Designing a nanobody against the iron donor protein CyaY

The site on CyaY, an iron donor protein from Betaproteobacteria, is mostly β-strand, with hydrophobic and aromatic side chains set among polar and charged ones. A binder has to cover the former while supplying partners for the polar groups it cuts off from water. All structures and binding changes described here are computational predictions, not observations.

Target sequence: MMVRRFHDGGSMTETEYLEKIESAFAWIEAQVDGWNQSYDMVIETGRHGPVLETEFESGQKIITNAQAPTQQLWMASQYGAHHFVLTTEGWLDTRGAGLFEQVFASHASRLASVDCAPKGRTEDF

Starting nanobody (VHH) sequence: DVQLVESGGGLVQPGGSLRLSCAASESSFGDEFMAWYRQGPGEQRELVAVIIGDGTRQYADSVKGRFTISRDNAKNMVYLLMSNLRPEDTAVYYCNRGDDGPWGQGTQVTVSS

Predicted structure:
Amino acid sequence: MMVRRFHDGGSMTETEYLEKIESAFAWIEAQVDGWNQSYDMVIETGRHGPVLETEFESGQKIITNAQAPTQQLWMASQYGAHHFVLTTEGWLDTRGAGLFEQVFASHASRLASVDCAPKGRTEDF
Amino acid sequence: DVQLVESGGGLVQPGGSLRLSCAASESSFGDEFMAWYRQGPGEQRELVAVIIGDGTRQYADSVKGRFTISRDNAKNMVYLLMSNLRPEDTAVYYCNRGDDGPWGQGTQVTVSS
């Protein structure tokens, strides 16, 4: 399977970007379903335009936001905020925190107080 | 690069109010994810409030119902309206686009106790 690459000149088409965002949102929803089953929890996801909110039982949330003008994926919770750029390795944090899947799962684990291990990659969805 | 300058801090009594301002140097400011953070003495910096390009707002539990984040795109400003202030709100407050880029000097809020 070919790894998706950036176009020359540093941008994706709008269609490609939106497909990558949909894949990231679908990946989150799948993780949440799996974590809810594994730990008998009620984590809720909700989409509102370019935003997916993931609400934990405490009422605290991870906000995930599509940023089309910069073709980035953004994430925030009480534990910090991150901007991701798409590379051949996946969505990488612009400040070196790693892949989106790992950072999201790390915040989720803290919010849920259990090990919310990530499964699969956004690009598989 | 966008330069962000915080202002509006000061000394207030418990129960008082302040409005913090975050000024940006560029006109694209209003489409951006913007956040307020604070750092109390000897503490790690914590997220206080977030505003996203579609107007969605989120707050730390400790400030829900007391703080309001807002923006004025015409002025390239983001605000944090703080009400019913408590001694534990004492901190240096920073605005940022998440953790990306350099932090400003911040603005000190001191709630007298």

Residues are numbered sequentially along each chain, not by an antibody scheme. Every substitution is in the binder, and each round is compared with the parent sequence, the best design up to that point.

Round 1 changes Phe33 to Met in CDR1, where the ring rests on target Trp74, Ala76 and Ala81. The substitution is predicted to render the binder less potent. The variant cannot be placed reliably, perhaps because this parent depends on the rigid ring to seat it.

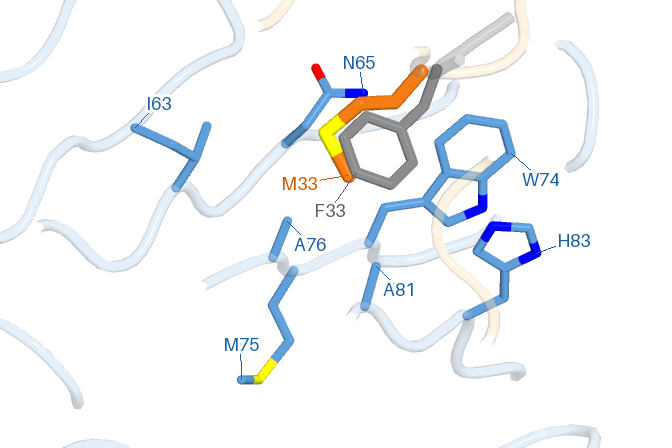
Phe33 to Met near target Trp74, Ala76 and Ala81, with the old side chain gray, the new one orange and target residues blue. In every panel, a dashed line is a polar contact in that particular model; the text follows the consensus of the predictions, so the two can differ.

Round 2 changes the same Phe33 to Ile, along with Arg97 to Leu in CDR3, whose backbone hydrogen-bonds to target His83. Owing to the pair, the modelled complex weakens. No dependable pose emerges, and either substitution could be responsible.

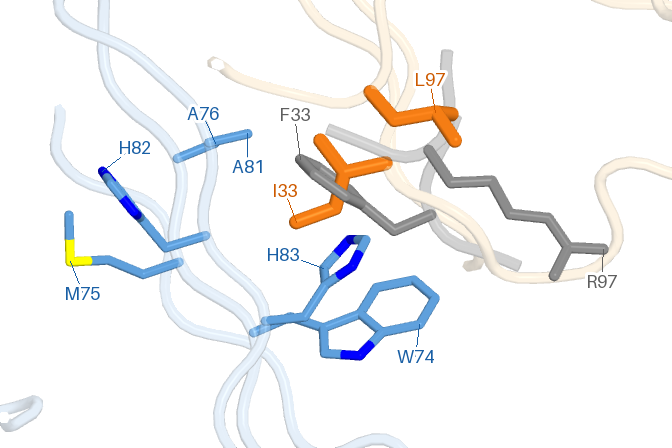
Phe33 to Ile and Arg97 to Leu near target Trp74, Ala76 and His83.

Round 3 changes Ile52 to Asn in CDR2 and Asp100 to Gly in CDR3. The isoleucine lies against target Val51 and Asn65, and the aspartate hydrogen-bonds to target His83. With both in place, the binder is expected to bind worse. Its position is uncertain, but giving up a hydrophobic contact and a polar one together may be the cost.

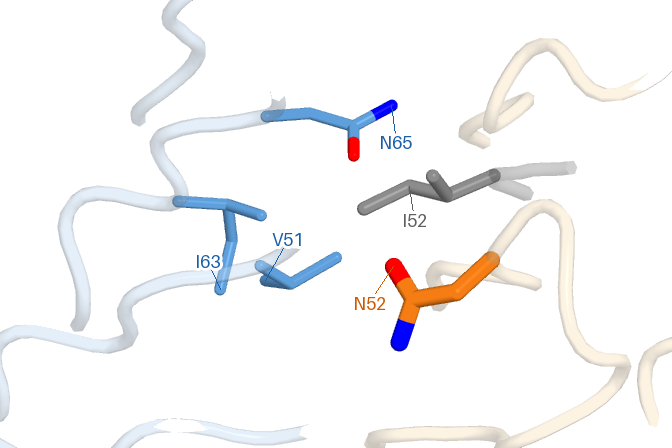
Ile52 to Asn near target Val51, Ile63 and Asn65.

Round 4 changes Asp31 to Ala, Tyr59 to Phe and Arg97 to Pro. Asp31 grazes target Gln67, Tyr59 has no lasting contact, and Arg97 bonds through its backbone to target His83. These substitutions lower predicted potency and leave the pose unresolved. Proline lacks a backbone NH and could distort CDR3, though its effect is not isolated.

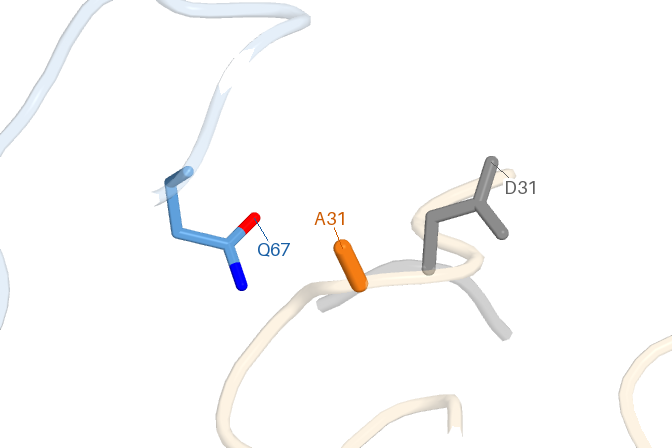
Asp31 to Ala, overlaid on the parent's pose, near target Gln67.

Round 5 changes Asp100 to Val alone, at the hydrogen bond to target His83. The computed complex weakens, and no reliable pose is found. Valine's side chain cannot hydrogen-bond, which suggests that a polar group is useful here.

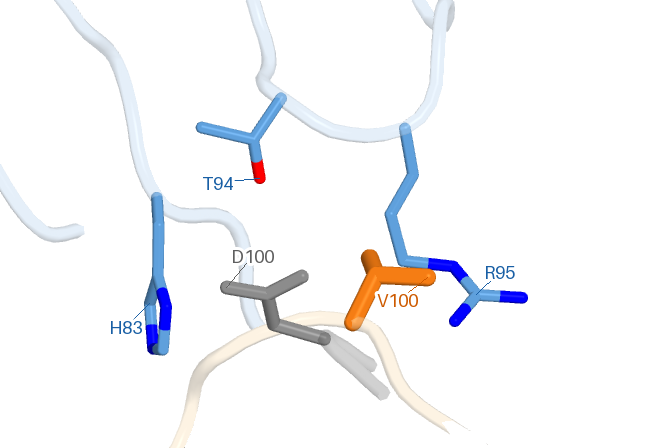
Asp100 to Val, overlaid on the parent's pose, near target His83, Thr94 and Arg95.

Round 6 changes Ile52 to Val, at the contact with target Val51 and Asn65, and Gly98 to Ala, which only brushes target Ala81 and His83. With these in place, the binder is predicted to bind better, and both are carried forward. Ala98 packs against Ala81 and His83, while Val52 touches the target only lightly. The pose shifts, bringing binder Phe33 onto target Asn65 and binder Thr56 onto target Glu53 and Ile63. Trimming one side chain and enlarging another may let the surfaces settle together.

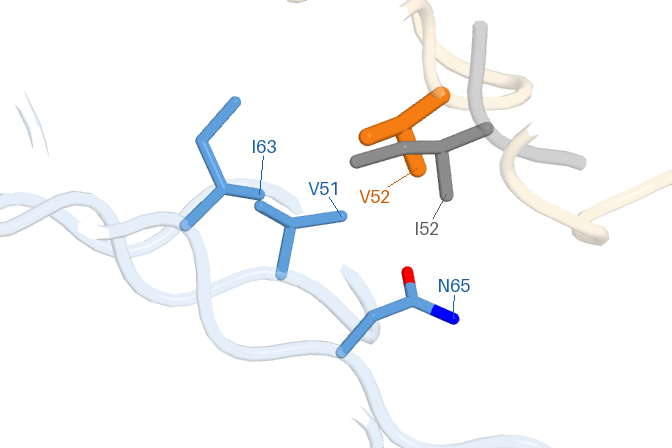
Ile52 to Val near target Val51, Ile63 and Asn65.

Round 7 changes Asp31 to Asn and Arg57 to Thr. The aspartate skims target Asn65 and Gln67, and the arginine skims target Lys61 and Ile63. The pair raises predicted potency and joins the parent sequence. Asn31 gains a backbone hydrogen bond to Asn65, Thr57 remains peripheral, and binder Ala98 leaves target Ala81. The new bond may help, as may removing a positive charge beside Lys61.

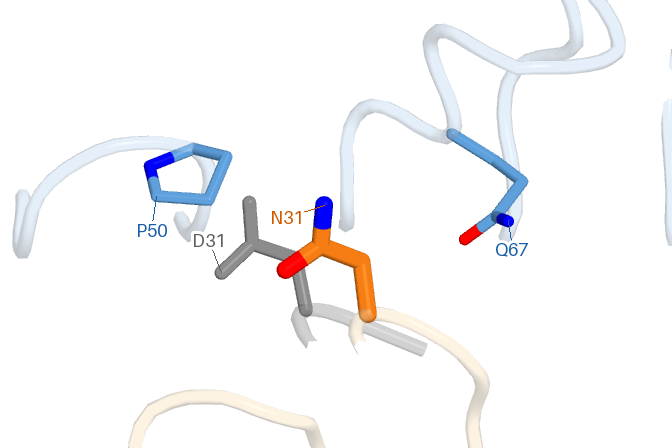
Asp31 to Asn near target Pro50 and Gln67.

Round 8 changes Phe33 to Leu and Asp100 to Ile. Phe33 now covers target Ile63, Asn65, Trp74, Met75 and Ala76, and Asp100 leans on target His83. The modelled complex weakens sharply and has no trustworthy pose. Branched aliphatic side chains may suit neither position, but their effects cannot be separated.

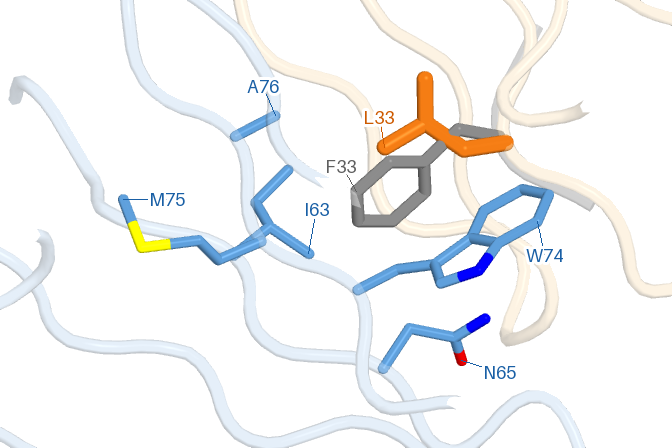
Phe33 to Leu, overlaid on the parent's pose, near target Ile63, Asn65 and Trp74.

Round 9 changes Val50 to Ile and Asp54 to Pro in CDR2. The valine just reaches target Ala76, and the aspartate just reaches target His48 and Val51. With this pair, the binder is expected to bind worse. Ile50 adds no contact and Pro54 loses its light ones, possibly because proline constrains the turn.

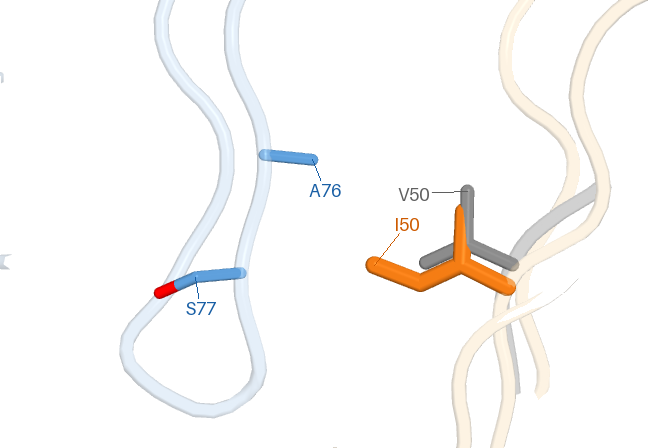
Val50 to Ile near target Ala76 and Ser77.

Round 10 changes Glu32 to Asp, where CDR1 packs against target Trp74. This renders the binder more potent in the prediction, and it is kept. Asp32 retains that packing and adds a hydrogen bond to target Gln67. The shorter chain probably holds the same charge at a better distance from the amide.

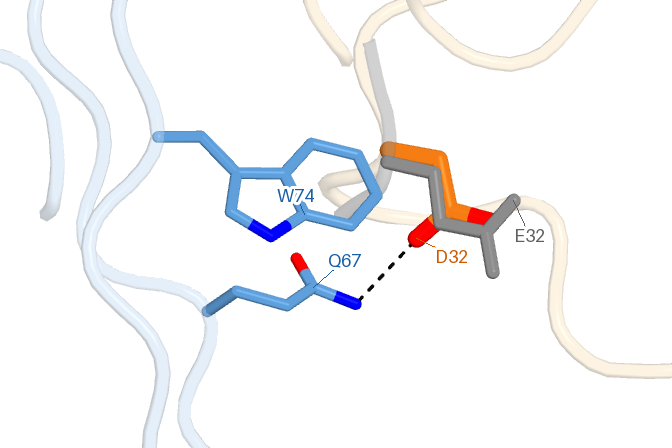
Glu32 to Asp near target Gln67 and Trp74.

Round 11 changes Asn31 to Asp and Gln58 to Asn. Asn31 has its backbone bond to target Asn65. Gln58 hydrogen-bonds to target Gln60 and the Lys61 backbone, and packs against both residues, Ile63 and Ser77. Owing to the pair, the computed complex weakens greatly. Asp31 loses its bond, Asn58 lets go of Gln60 and Ser77, and binder Leu47 leaves target Gln78. A new bond from binder Thr56 to target His48 apparently cannot compensate.

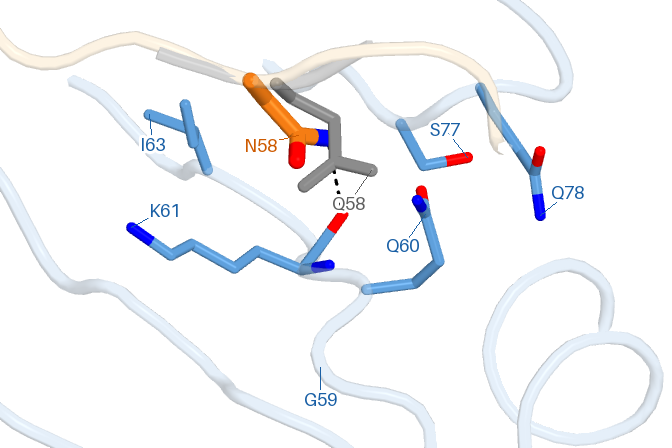
Gln58 to Asn near target Gln60, Lys61, Ile63 and Ser77.

Round 12 changes Asp99 to Gln, a CDR3 residue whose backbone hydrogen-bonds to target Arg95. With Gln99 in place, the binder is predicted to bind far worse. The glutamine bonds to and packs on target His83, binder Asp100 loses that histidine, and binder Gly101 takes up a backbone bond to Arg95. In this parent, rearranging the loop and removing a charge near Arg95 may outweigh the gain.

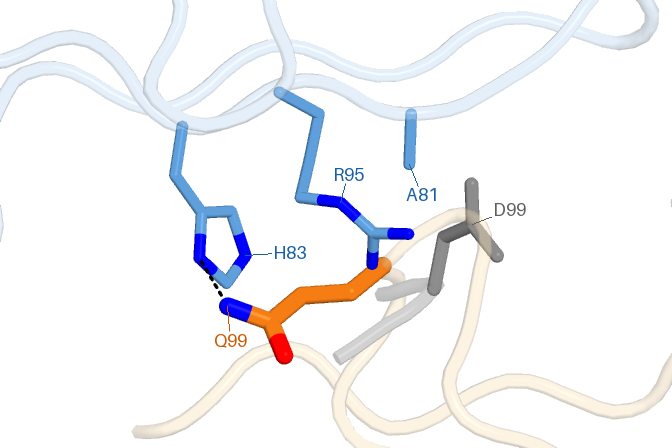
Asp99 to Gln near target Ala81, His83 and Arg95.

Round 13 changes Asn31 to Phe, at the bond to target Asn65, and Asp54 to Ser, which now hydrogen-bonds to target His48 and rests on Val51. The pair renders the binder much less potent in the model. Phe31 packs on target Pro69, but both bonds vanish, as do the contacts of binder Asp32 with target Gln67 and binder Leu47 with target Gly80. The ring seems a poor exchange for these.

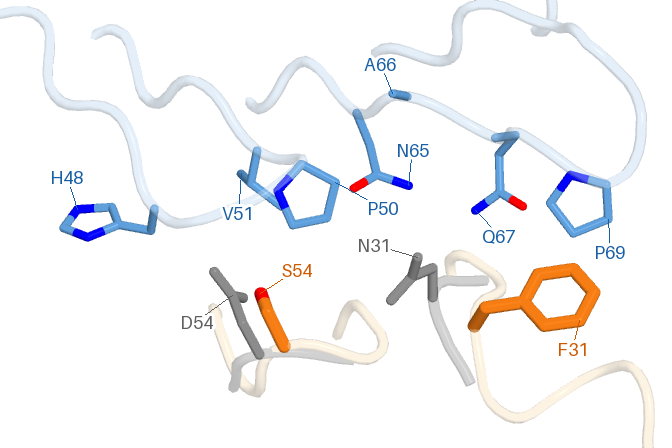
Asn31 to Phe and Asp54 to Ser near target His48, Val51, Asn65 and Pro69.

Round 14 changes Asn31 to Asp alone, again at the bond to target Asn65. The predicted complex weakens. Asp31 merely grazes target Asn65, Gln67 and Trp74, so the lost bond is a likely cause. The drop is smaller than in round 11, implying that Asn58 adds to the penalty there.

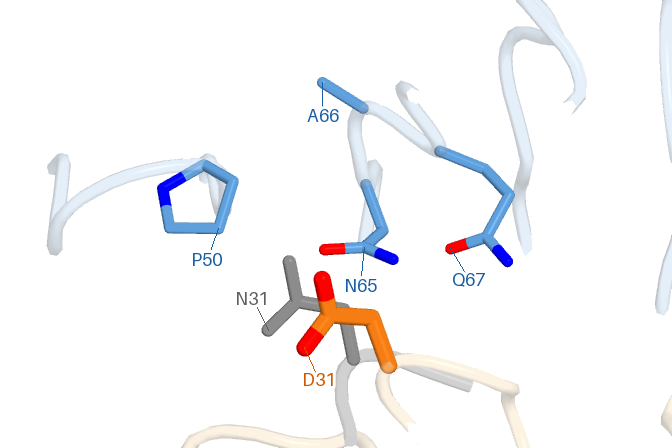
Asn31 to Asp near target Asn65, Ala66 and Gln67.

Round 15 combines Phe33 to Met, on the target patch around Trp74, with Gln58 to Asn, beside target Gln60 and Lys61. With both in place, the binder is expected to bind better, and the parent sequence takes them on. Met33 keeps the ring's contacts except Met75, and Asn58 hydrogen-bonds to both Gln60 and the Lys61 backbone. Binder Leu47 and Val50 leave target Gln78 and Ala76, respectively. Each substitution features in an earlier loss, so the slimmer side chains may fit only together or in this background.

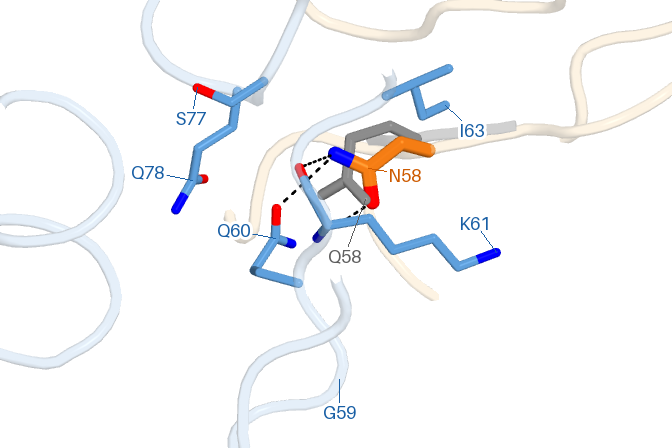
Gln58 to Asn near target Gln60, Lys61 and Ile63.

Round 16 changes Asn58 to Lys, at those same hydrogen bonds, and Tyr59 to Arg, whose backbone now bonds to target Gln60. The pair cuts predicted potency steeply, and the pose becomes uncertain. Added positive charge near target Lys61 is a plausible reason.

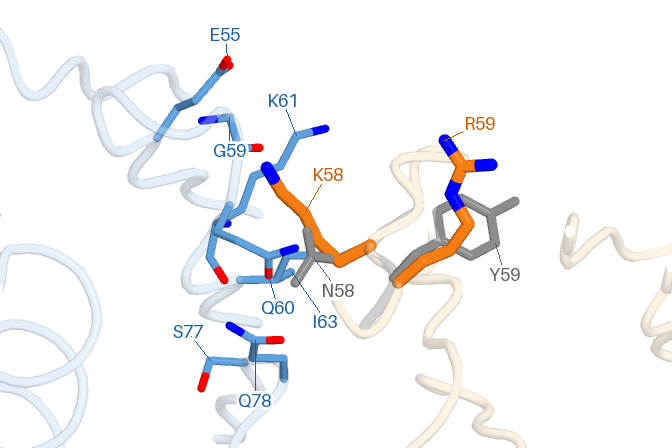
Asn58 to Lys and Tyr59 to Arg, overlaid on the parent's pose, near target Gln60 and Lys61.

Round 17 changes Gly55 to Ser, at a CDR2 position with no stable target contact. Owing to this substitution, the modelled complex strengthens, and Ser55 is kept. It makes no steady contact either. Binder Val52 gains packing on target Asn65, while binder Asp54 and Arg97 lose their bonds to target His48 and His83. The contacts do not explain the improvement.

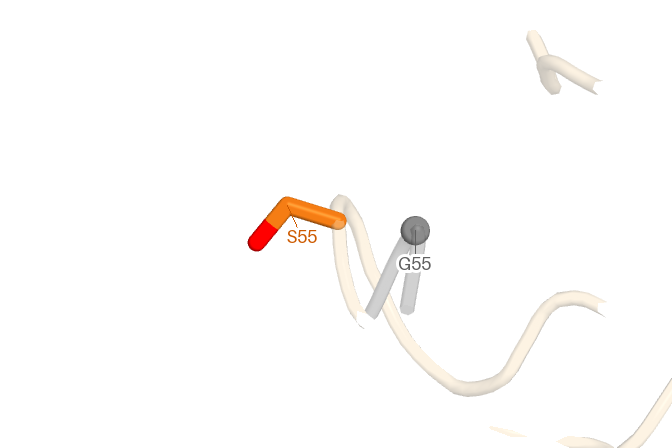
Gly55 to Ser, with no target residue close enough to draw.

Round 18 changes Thr56 to Ile, where CDR2 lies on target Val51, Glu53 and Ile63. With Ile56 in place, the binder is predicted to bind about the same, so the parent stands. The isoleucine also reaches target His48, but binder Val52 slips off target Asn65, and the two effects may cancel.

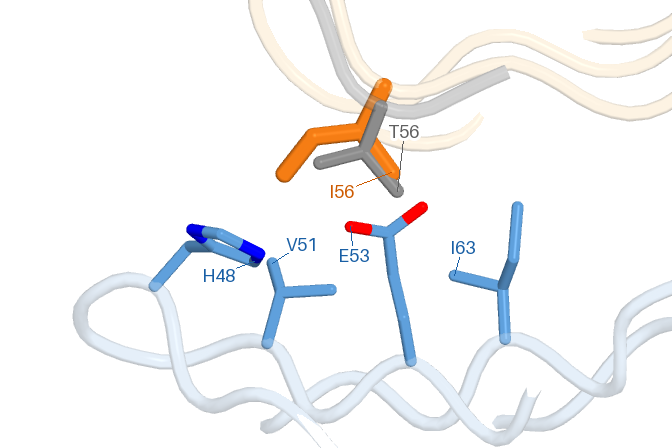
Thr56 to Ile near target His48, Val51, Glu53 and Ile63.

Round 19 combines Asn31 to Asp, Thr56 to Ile and Asp99 to Gln. Asn31 no longer has a steady contact, Thr56 sits as before, and Asp99 makes a backbone hydrogen bond and a salt bridge to target Arg95. The substitutions render the binder more potent in the prediction, and all are kept. Asp31 stays clear of the target, and Ile56 again reaches His48. Gln99 hydrogen-bonds to target His83 and Thr94 and packs on His83 and Arg95, while binder Arg97 regains its His83 bond. Binder Val52, Ala98 and Asp100 lose packing on target Asn65, Trp74 and His83, respectively. None of these substitutions helps alone in earlier rounds. Position 31 may now have no bond to lose, and Gln99 may gain from reaching Thr94.

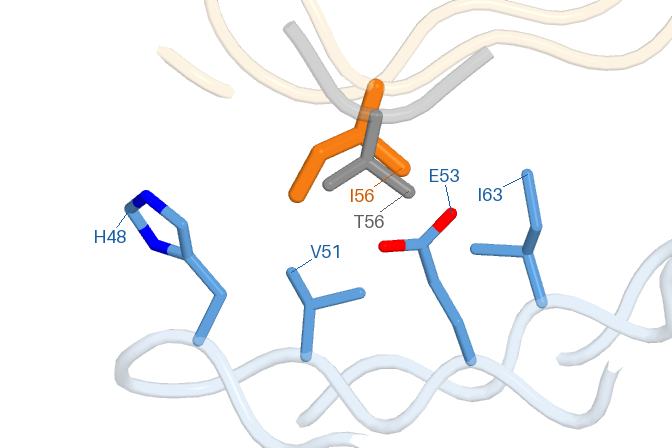
Thr56 to Ile near target His48, Val51, Glu53 and Ile63.

The round 19 design is the best overall, with a confidently modelled interface and far better predicted binding than the start.

Its sequence is: DVQLVESGGGLVQPGGSLRLSCAASESSFGDDMMAWYRQGPGEQRELVAVIVGDSITNYADSVKGRFTISRDNAKNMVYLLMSNLRPEDTAVYYCNRAQDGPWGQGTQVTVSS

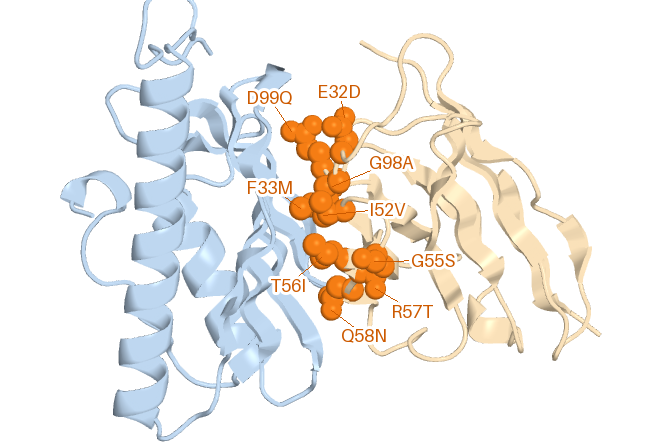
The whole final complex, with the target pale blue, the binder pale orange and side chains that differ from the start as orange spheres.

The predictions favor a hydrophobic center ringed by hydrogen bonds. Binder position 33 covers target Ile63, Asn65 and Trp74, with Phe or, alongside Asn58, Met. Binder Val52 and Ile56 cover target Val51, although Thr does about as well at 56. At the rim, the favored binder side chains are Asp32 for target Gln67, an amide at 58 for target Gln60 and the Lys61 backbone, and framework Asp61 for target Gln60 and Gln78. CDR3 relies heavily on backbone bonds to target Ala81, His83 and Arg95, with a small Ala at 98, Asp at 100 and, depending on the background, Asp or Gln at 99.

The predictions disfavor replacing binder Asp100 with an aliphatic residue and disturbing position 31 while it bonds to target Asn65. Branched residues at 33, proline at 54 or 97, and positive charges at 58 and 59 also appear in poorer designs, though only in combinations. A substitution rejected in one parent can be worth revisiting once its surroundings change.